# Designing a minibinder for a Bacteroidota helix-turn-helix protein

The target, a helix-turn-helix protein from Bacteroidota: MANFGYYIKIEREKREWTQTEFGAKIGINTSAISRIENGNQYFSKSKLKKLADLFQTDIQTVTDLFFADKFARESFKYKCSDTVFKVAEETAIYIKNGNSIQR

The starting minibinder: SLEEEEEELQATVASLADAPGDREAQRAGVFLLRFIVAVDDDDTEAEVEREAANILSSARRAGLSRSMLRRMRRFFRRFIRYHFRRRRAEANQ

The two are predicted to dock like this:
Amino acid sequence: MANFGYYIKIEREKREWTQTEFGAKIGINTSAISRIENGNQYFSKSKLKKLADLFQTDIQTVTDLFFADKFARESFKYKCSDTVFKVAEETAIYIKNGNSIQR
Amino acid sequence: SLEEEEEELQATVASLADAPGDREAQRAGVFLLRFIVAVDDDDTEAEVEREAANILSSARRAGLSRSMLRRMRRFFRRFIRYHFRRRRAEANQ
């Protein structure tokens, strides 16, 4: 599966925008757009809503893609084994169940 | 150095997330990663501190011990220092 930068690149290219034109629309300079699309810089979390509006895509979909990509990349950077993904899933379920159970 | 600090942070996360037979440590490692992922280069120090507090609150509700919460708080302080040092260094490039 392509990373979040690649997702941005494909959606930009579908709209026939240059990196400069896209950068002007989202408030990011052209060199940063290039680094983001190539996976060498993260997209800005604070701009996810604007990105979703610009791509006419559900905000939850864009947010999920962003954080899934970042979690996977940071886990490797921080030397975690693949078991971390299973533990993360279990932890999310545990938190969800705890929040819904009256303590 | 920034490299030494990064290596120490990496070692801490890995030692918790991969701790065999210690589910509390493993969950703590996941909470540390959730914090790292939540922090953005556009965030102010106040916003990053708020994310740390939010993650600690979630870990407390998930039943992590006081001892583990103190270890997580220490990690967050060290990570925040590293994060802003790195941002200052990159701004000067």

All structures and binding effects here were computed, and none was tested experimentally.

## Helix 1 and the ends of helix 2

Round 1 made the replacements R23K and A38Q in the binder's helix 2. R23 had formed a salt bridge with target E90, and A38 a backbone hydrogen bond to target K45. When both were introduced, the predicted complex was tighter, making this design the incumbent. Both interactions survived, and Q38 added packing against target F67, but neither replacement could be credited alone.

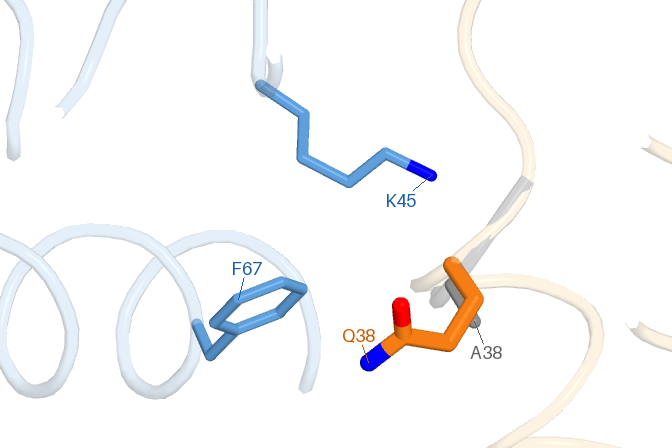
A38Q beside target K45 and F67, with the old side chain gray, the new one orange and target residues blue. Each close-up shows one of several predicted models, with close polar atoms joined by dashes; the text counts only contacts that most of the models share.

Round 2 combined A17M, in helix 1, with D40K, in the loop after helix 2. A17 had grazed target C80, V84 and V87, while D40 hydrogen-bonded to target S44 and K45. As I read the prediction, this was a large loss for binding. No reliable pose emerged. Methionine may have been too bulky, or lysine repelled by target K45.

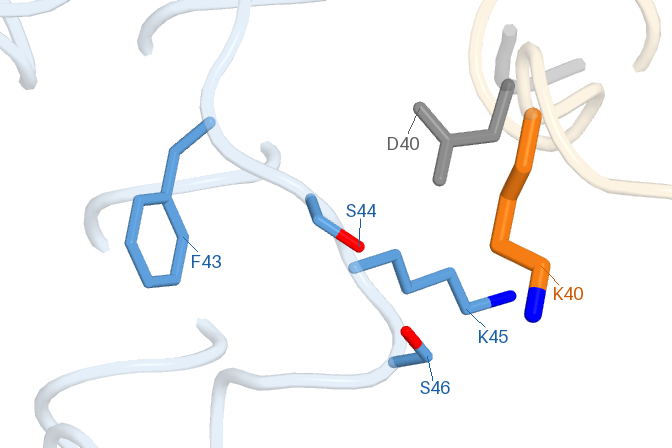
D40K near target F43, S44, K45 and S46.

Round 3 tried Q38M, at the residue touching target K45 and F67. With methionine in place, the modeled target was engaged about as well as by the incumbent, which stayed. Both contacts persisted, suggesting that glutamine's amide was dispensable.

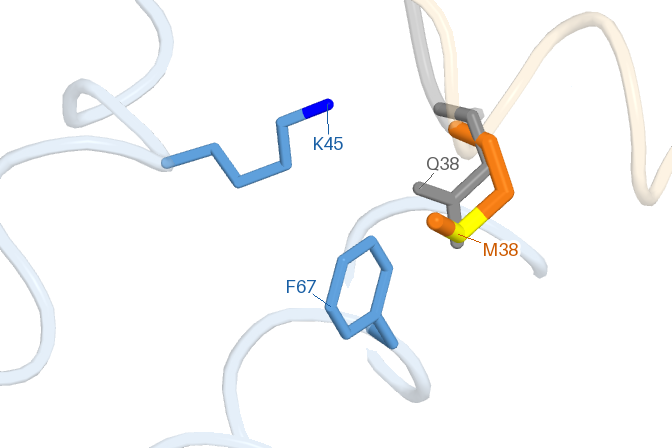
Q38M beside target K45 and F67.

Round 4 paired A17L with K23R. A17 had lain lightly against target C80, V84 and V87, and K23 had bridged to target E90. The binder bearing both was predicted to underperform the incumbent badly. R23 kept the bridge and L17 pressed against target C80 and V84, but helix 1 lost contacts with target K79 and S81. Leucine may have wedged the helix away.

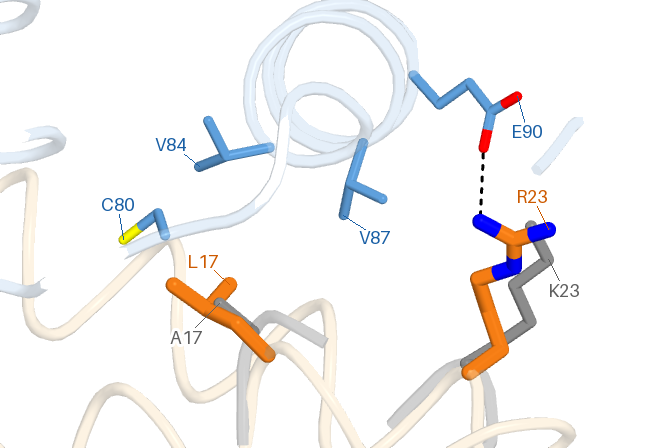
A17L and K23R with target C80, V84, V87 and E90.

Round 5 tested D18N, where aspartate had hydrogen-bonded to target S81. If this replacement was made, the model said, binding would improve, so it joined the incumbent. N18 bonded to the backbone of target K79 and S81 and rested against C80. Unlike aspartate, asparagine can donate hydrogen bonds, which probably suited this exposed loop backbone.

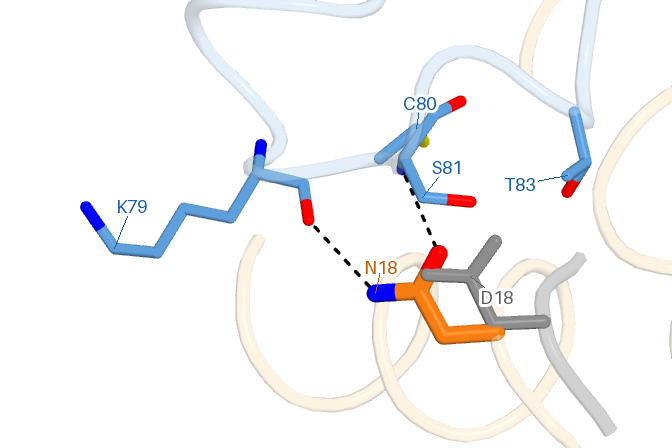
D18N with target K79, C80, S81 and T83.

## The central nonpolar surface

Round 6 brought F31L and L33A to helix 2. F31 had contacted target T91 and I95, while L33 nestled among target F71, E74, S75 and C80. Following these replacements, the binder was expected to hold the target far less tightly. L31 kept its partners, but A33 only brushed target F71, so an underfilled pocket seemed the likelier cause.

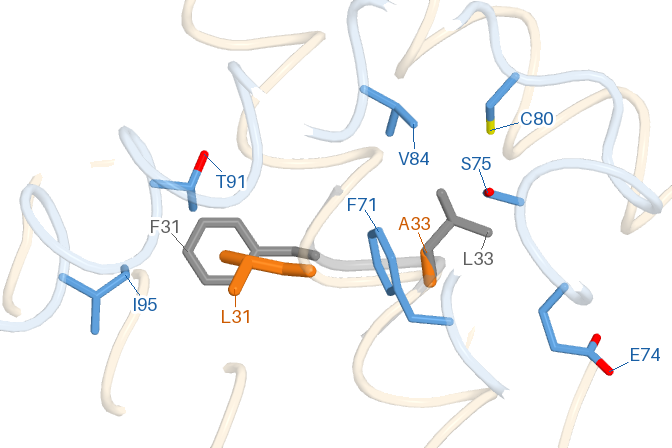
L33A and F31L with target F71, E74, S75, C80, V84, T91 and I95.

Round 7 coupled V30A with L33K. V30 had sat against target V87, A88 and T91, near L33 in its pocket. When the pair went in, the computed complex was much weaker, with no dependable pose. Removing nonpolar bulk and burying a charge could each have been costly.

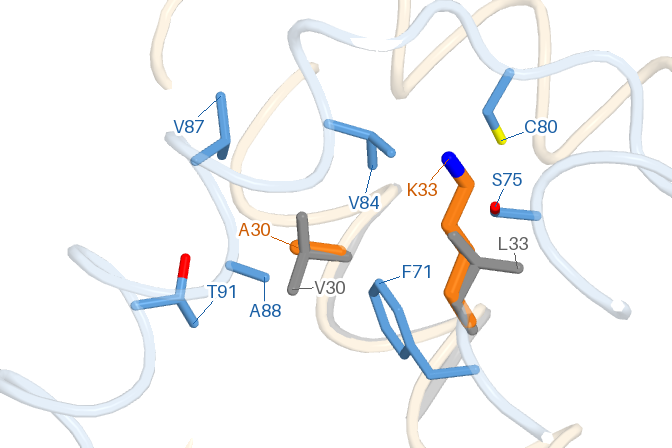
L33K and V30A, overlaid on the earlier pose, with target F71, S75, C80, V84, V87, A88 and T91.

Round 8 turned to V13L in helix 1, where valine had leaned on target Y78. To my eye, the prediction was a non-event for binding, and valine stayed. Leucine met the same ring, which apparently accepted either nonpolar side chain.

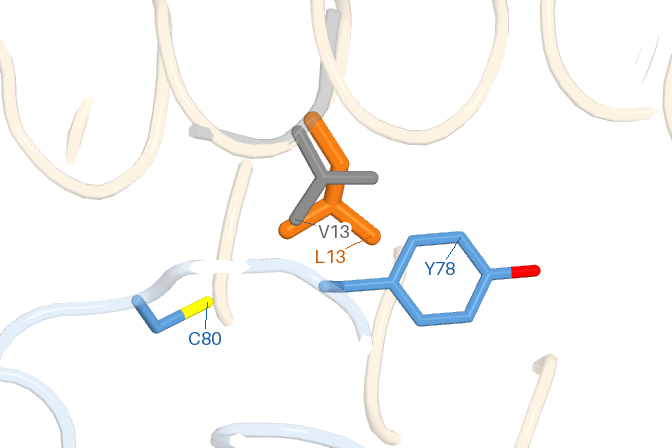
V13L beside target Y78 and C80.

## The loop and the polar rim

Round 9 introduced V39L in the loop, where valine's backbone had hydrogen-bonded to target K70. With leucine there, the modeled target was engaged worse than by the incumbent. The bond remained, and the contacts did not explain the decline.

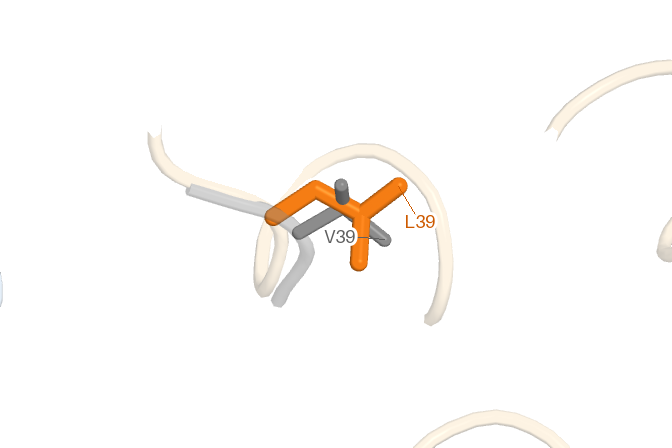
V39L, with no target residue close enough to draw.

Round 10 joined R27E in helix 2 to T44S in the loop. R27 had hydrogen-bonded to and lain against target Y94, whereas T44 had no lasting target contact. The binder bearing both performed like the incumbent in the prediction and was set aside. E27 merely skimmed target V87, and S44 made no steady contact. Arginine's hold on target Y94 seemed expendable, perhaps offset by a new salt bridge from binder E51 to target K45.

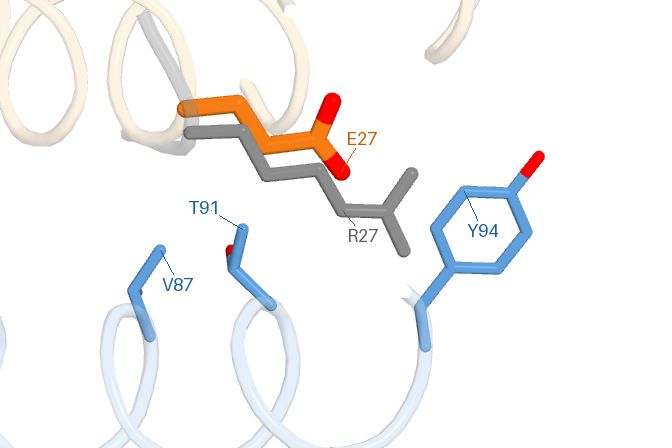
R27E near target V87, T91 and Y94.

Round 11 made K23N and D40E. K23 had paired with target E90, and D40 had lain against target K45, bonding to its backbone. If both were introduced, the prediction ran, binding would weaken sharply. N23 lost the salt bridge. E40 kept its hold on target K45 and reached target S44, while binder D42 lost its bond to that serine. Either the missing charge or a rearranged loop could have been responsible.

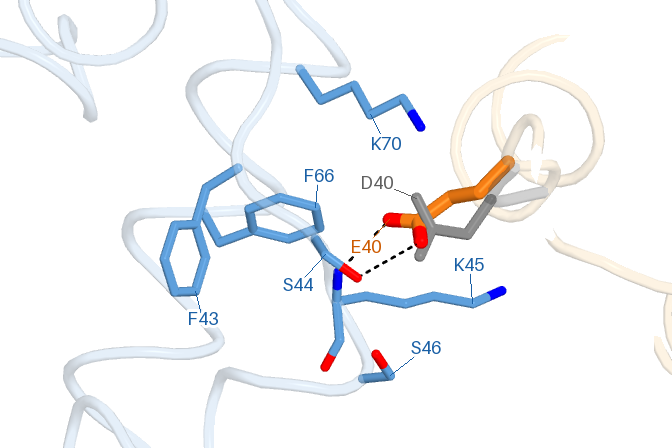
D40E with target F43, S44, K45, S46, F66 and K70.

Round 12 combined D42K in the loop with R61F in helix 3. D42 had hydrogen-bonded to target S44 and S46, while R61 bonded to target N99 and touched Q102. Following these replacements, the binder was predicted to bind less tightly. K42 scarcely reached target S44, and F61 lay against target G98 and N99. Lost hydrogen bonds, or another positive charge near target K45, may have hurt.

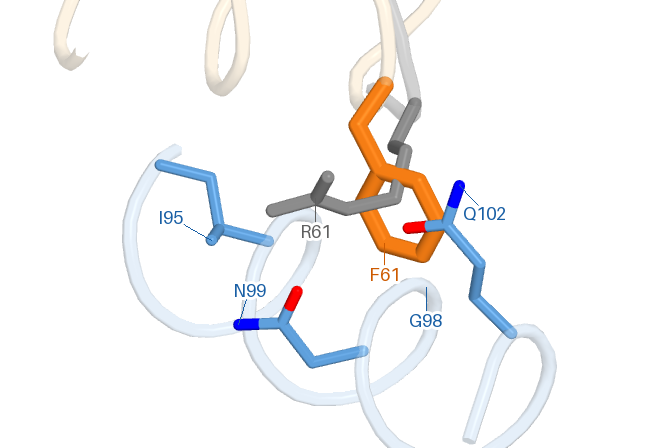
R61F near target I95, G98, N99 and Q102.

## The face of helix 2

Round 13 tried L33Y and R34S. L33 had filled the pocket beside target F71, while R34 only glanced off target F71 and I95. When both were introduced, the predicted complex was far weaker. S34 made no steady contact. Y33 hydrogen-bonded to the backbone of target F71 and S75, but helix 1 lost contacts with target K77 and K79, suggesting that the larger ring displaced it.

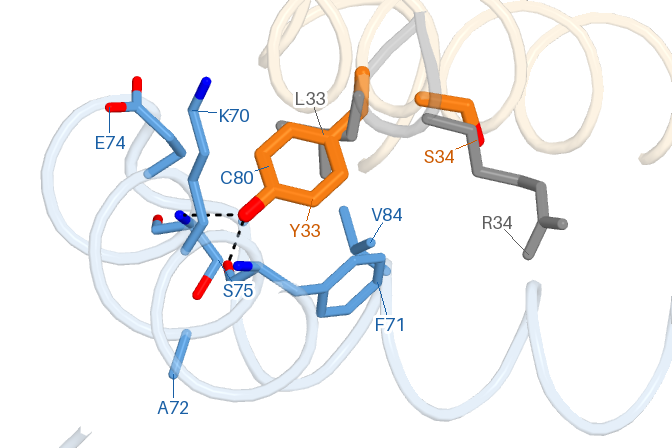
L33Y and R34S with target K70, F71, A72, E74, S75, C80 and V84.

Round 14 made R27V and R34F, replacing the arginine on target Y94 and the one skirting target F71 and I95. The way I saw it, the pair was a predicted gain for binding, and it entered the incumbent. V27 settled against target T91, Y94 and I101, and F34 against target F71, A88 and T91. Nonpolar side chains probably suited this largely hydrophobic surface better, though their separate contributions remained unknown.

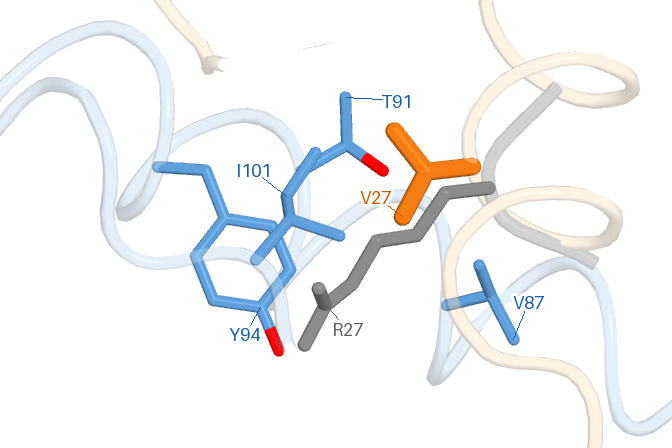
R27V with target V87, T91, Y94 and I101.

Round 15 paired F31L with Q38A. F31 had touched target T91 and I95, and Q38 target K45 and F67. With both in place, the modeled target was engaged about as well as by the incumbent, which was retained. The side-chain contacts with target I95 and F67 disappeared, so they seemed minor. This also strengthened the suspicion that L33A had driven the loss in round 6.

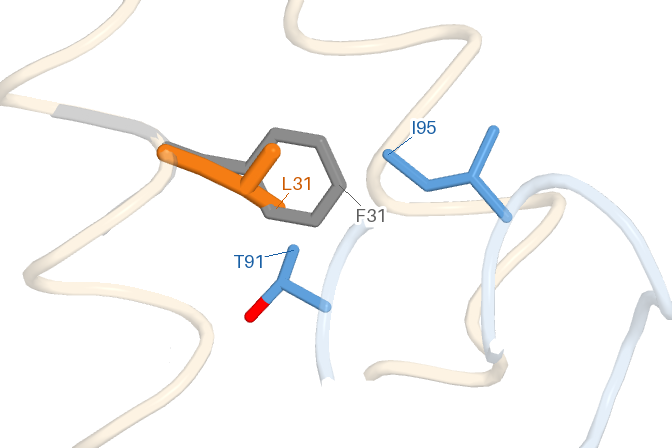
F31L beside target T91 and I95.

Round 16 combined N18D with V30F. N18 had bonded to target K79 and S81, and V30 had contacted target V87, A88 and T91. The binder bearing both was predicted to underperform the incumbent. D18 lost the bond to target K79, undoing round 5's replacement. F30 reached target F71, but binder V27 lost touch with target T91 and Y94, so crowding may have contributed.

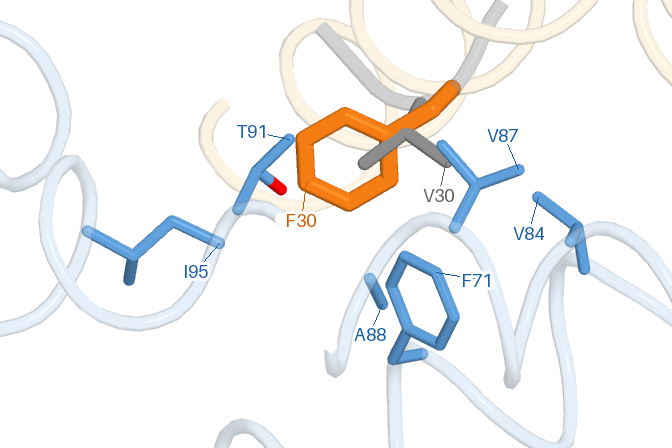
V30F with target F71, V84, V87, A88, T91 and I95.

## The whole interface

The best design came from round 14. It carried D18N, R23K, R27V, R34F and A38Q, and was predicted to bind far better than the starting minibinder.

Its sequence: SLEEEEEELQATVASLANAPGDKEAQVAGVFLLFFIVQVDDDDTEAEVEREAANILSSARRAGLSRSMLRRMRRFFRRFIRYHFRRRRAEANQ

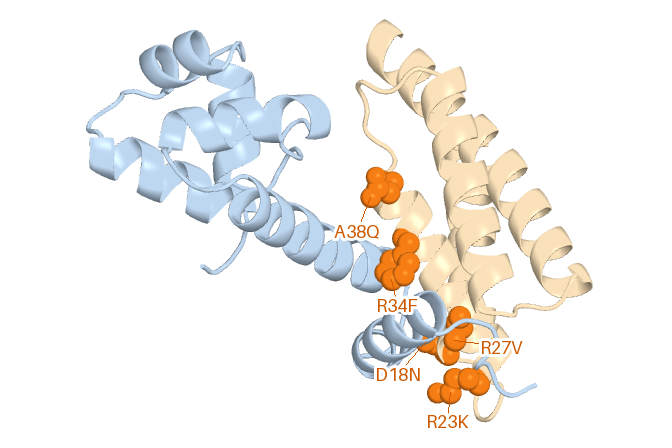
The final complex, with the target pale blue, the binder pale orange and side chains differing from the start as orange spheres.

The predictions favored a nonpolar face on helix 2, with binder V27, V30, L33, F34 and V37 covering the surface around target F67, F71, A88, T91 and Y94. Fit seemed to matter: every design that replaced V30 or L33 fared worse, as did those that enlarged A17, although each carried a second replacement. Binder positions 13, 31 and 38 tolerated the alternatives tried.

At the rim, the predictions favored a hydrogen-bond donor at binder position 18 for the target's K79 to S81 loop, and they were consistent with keeping a positive charge at binder position 23 for target E90. The binder's loop fared best with V39, D40 and D42 left alone, and without added lysines near target K45.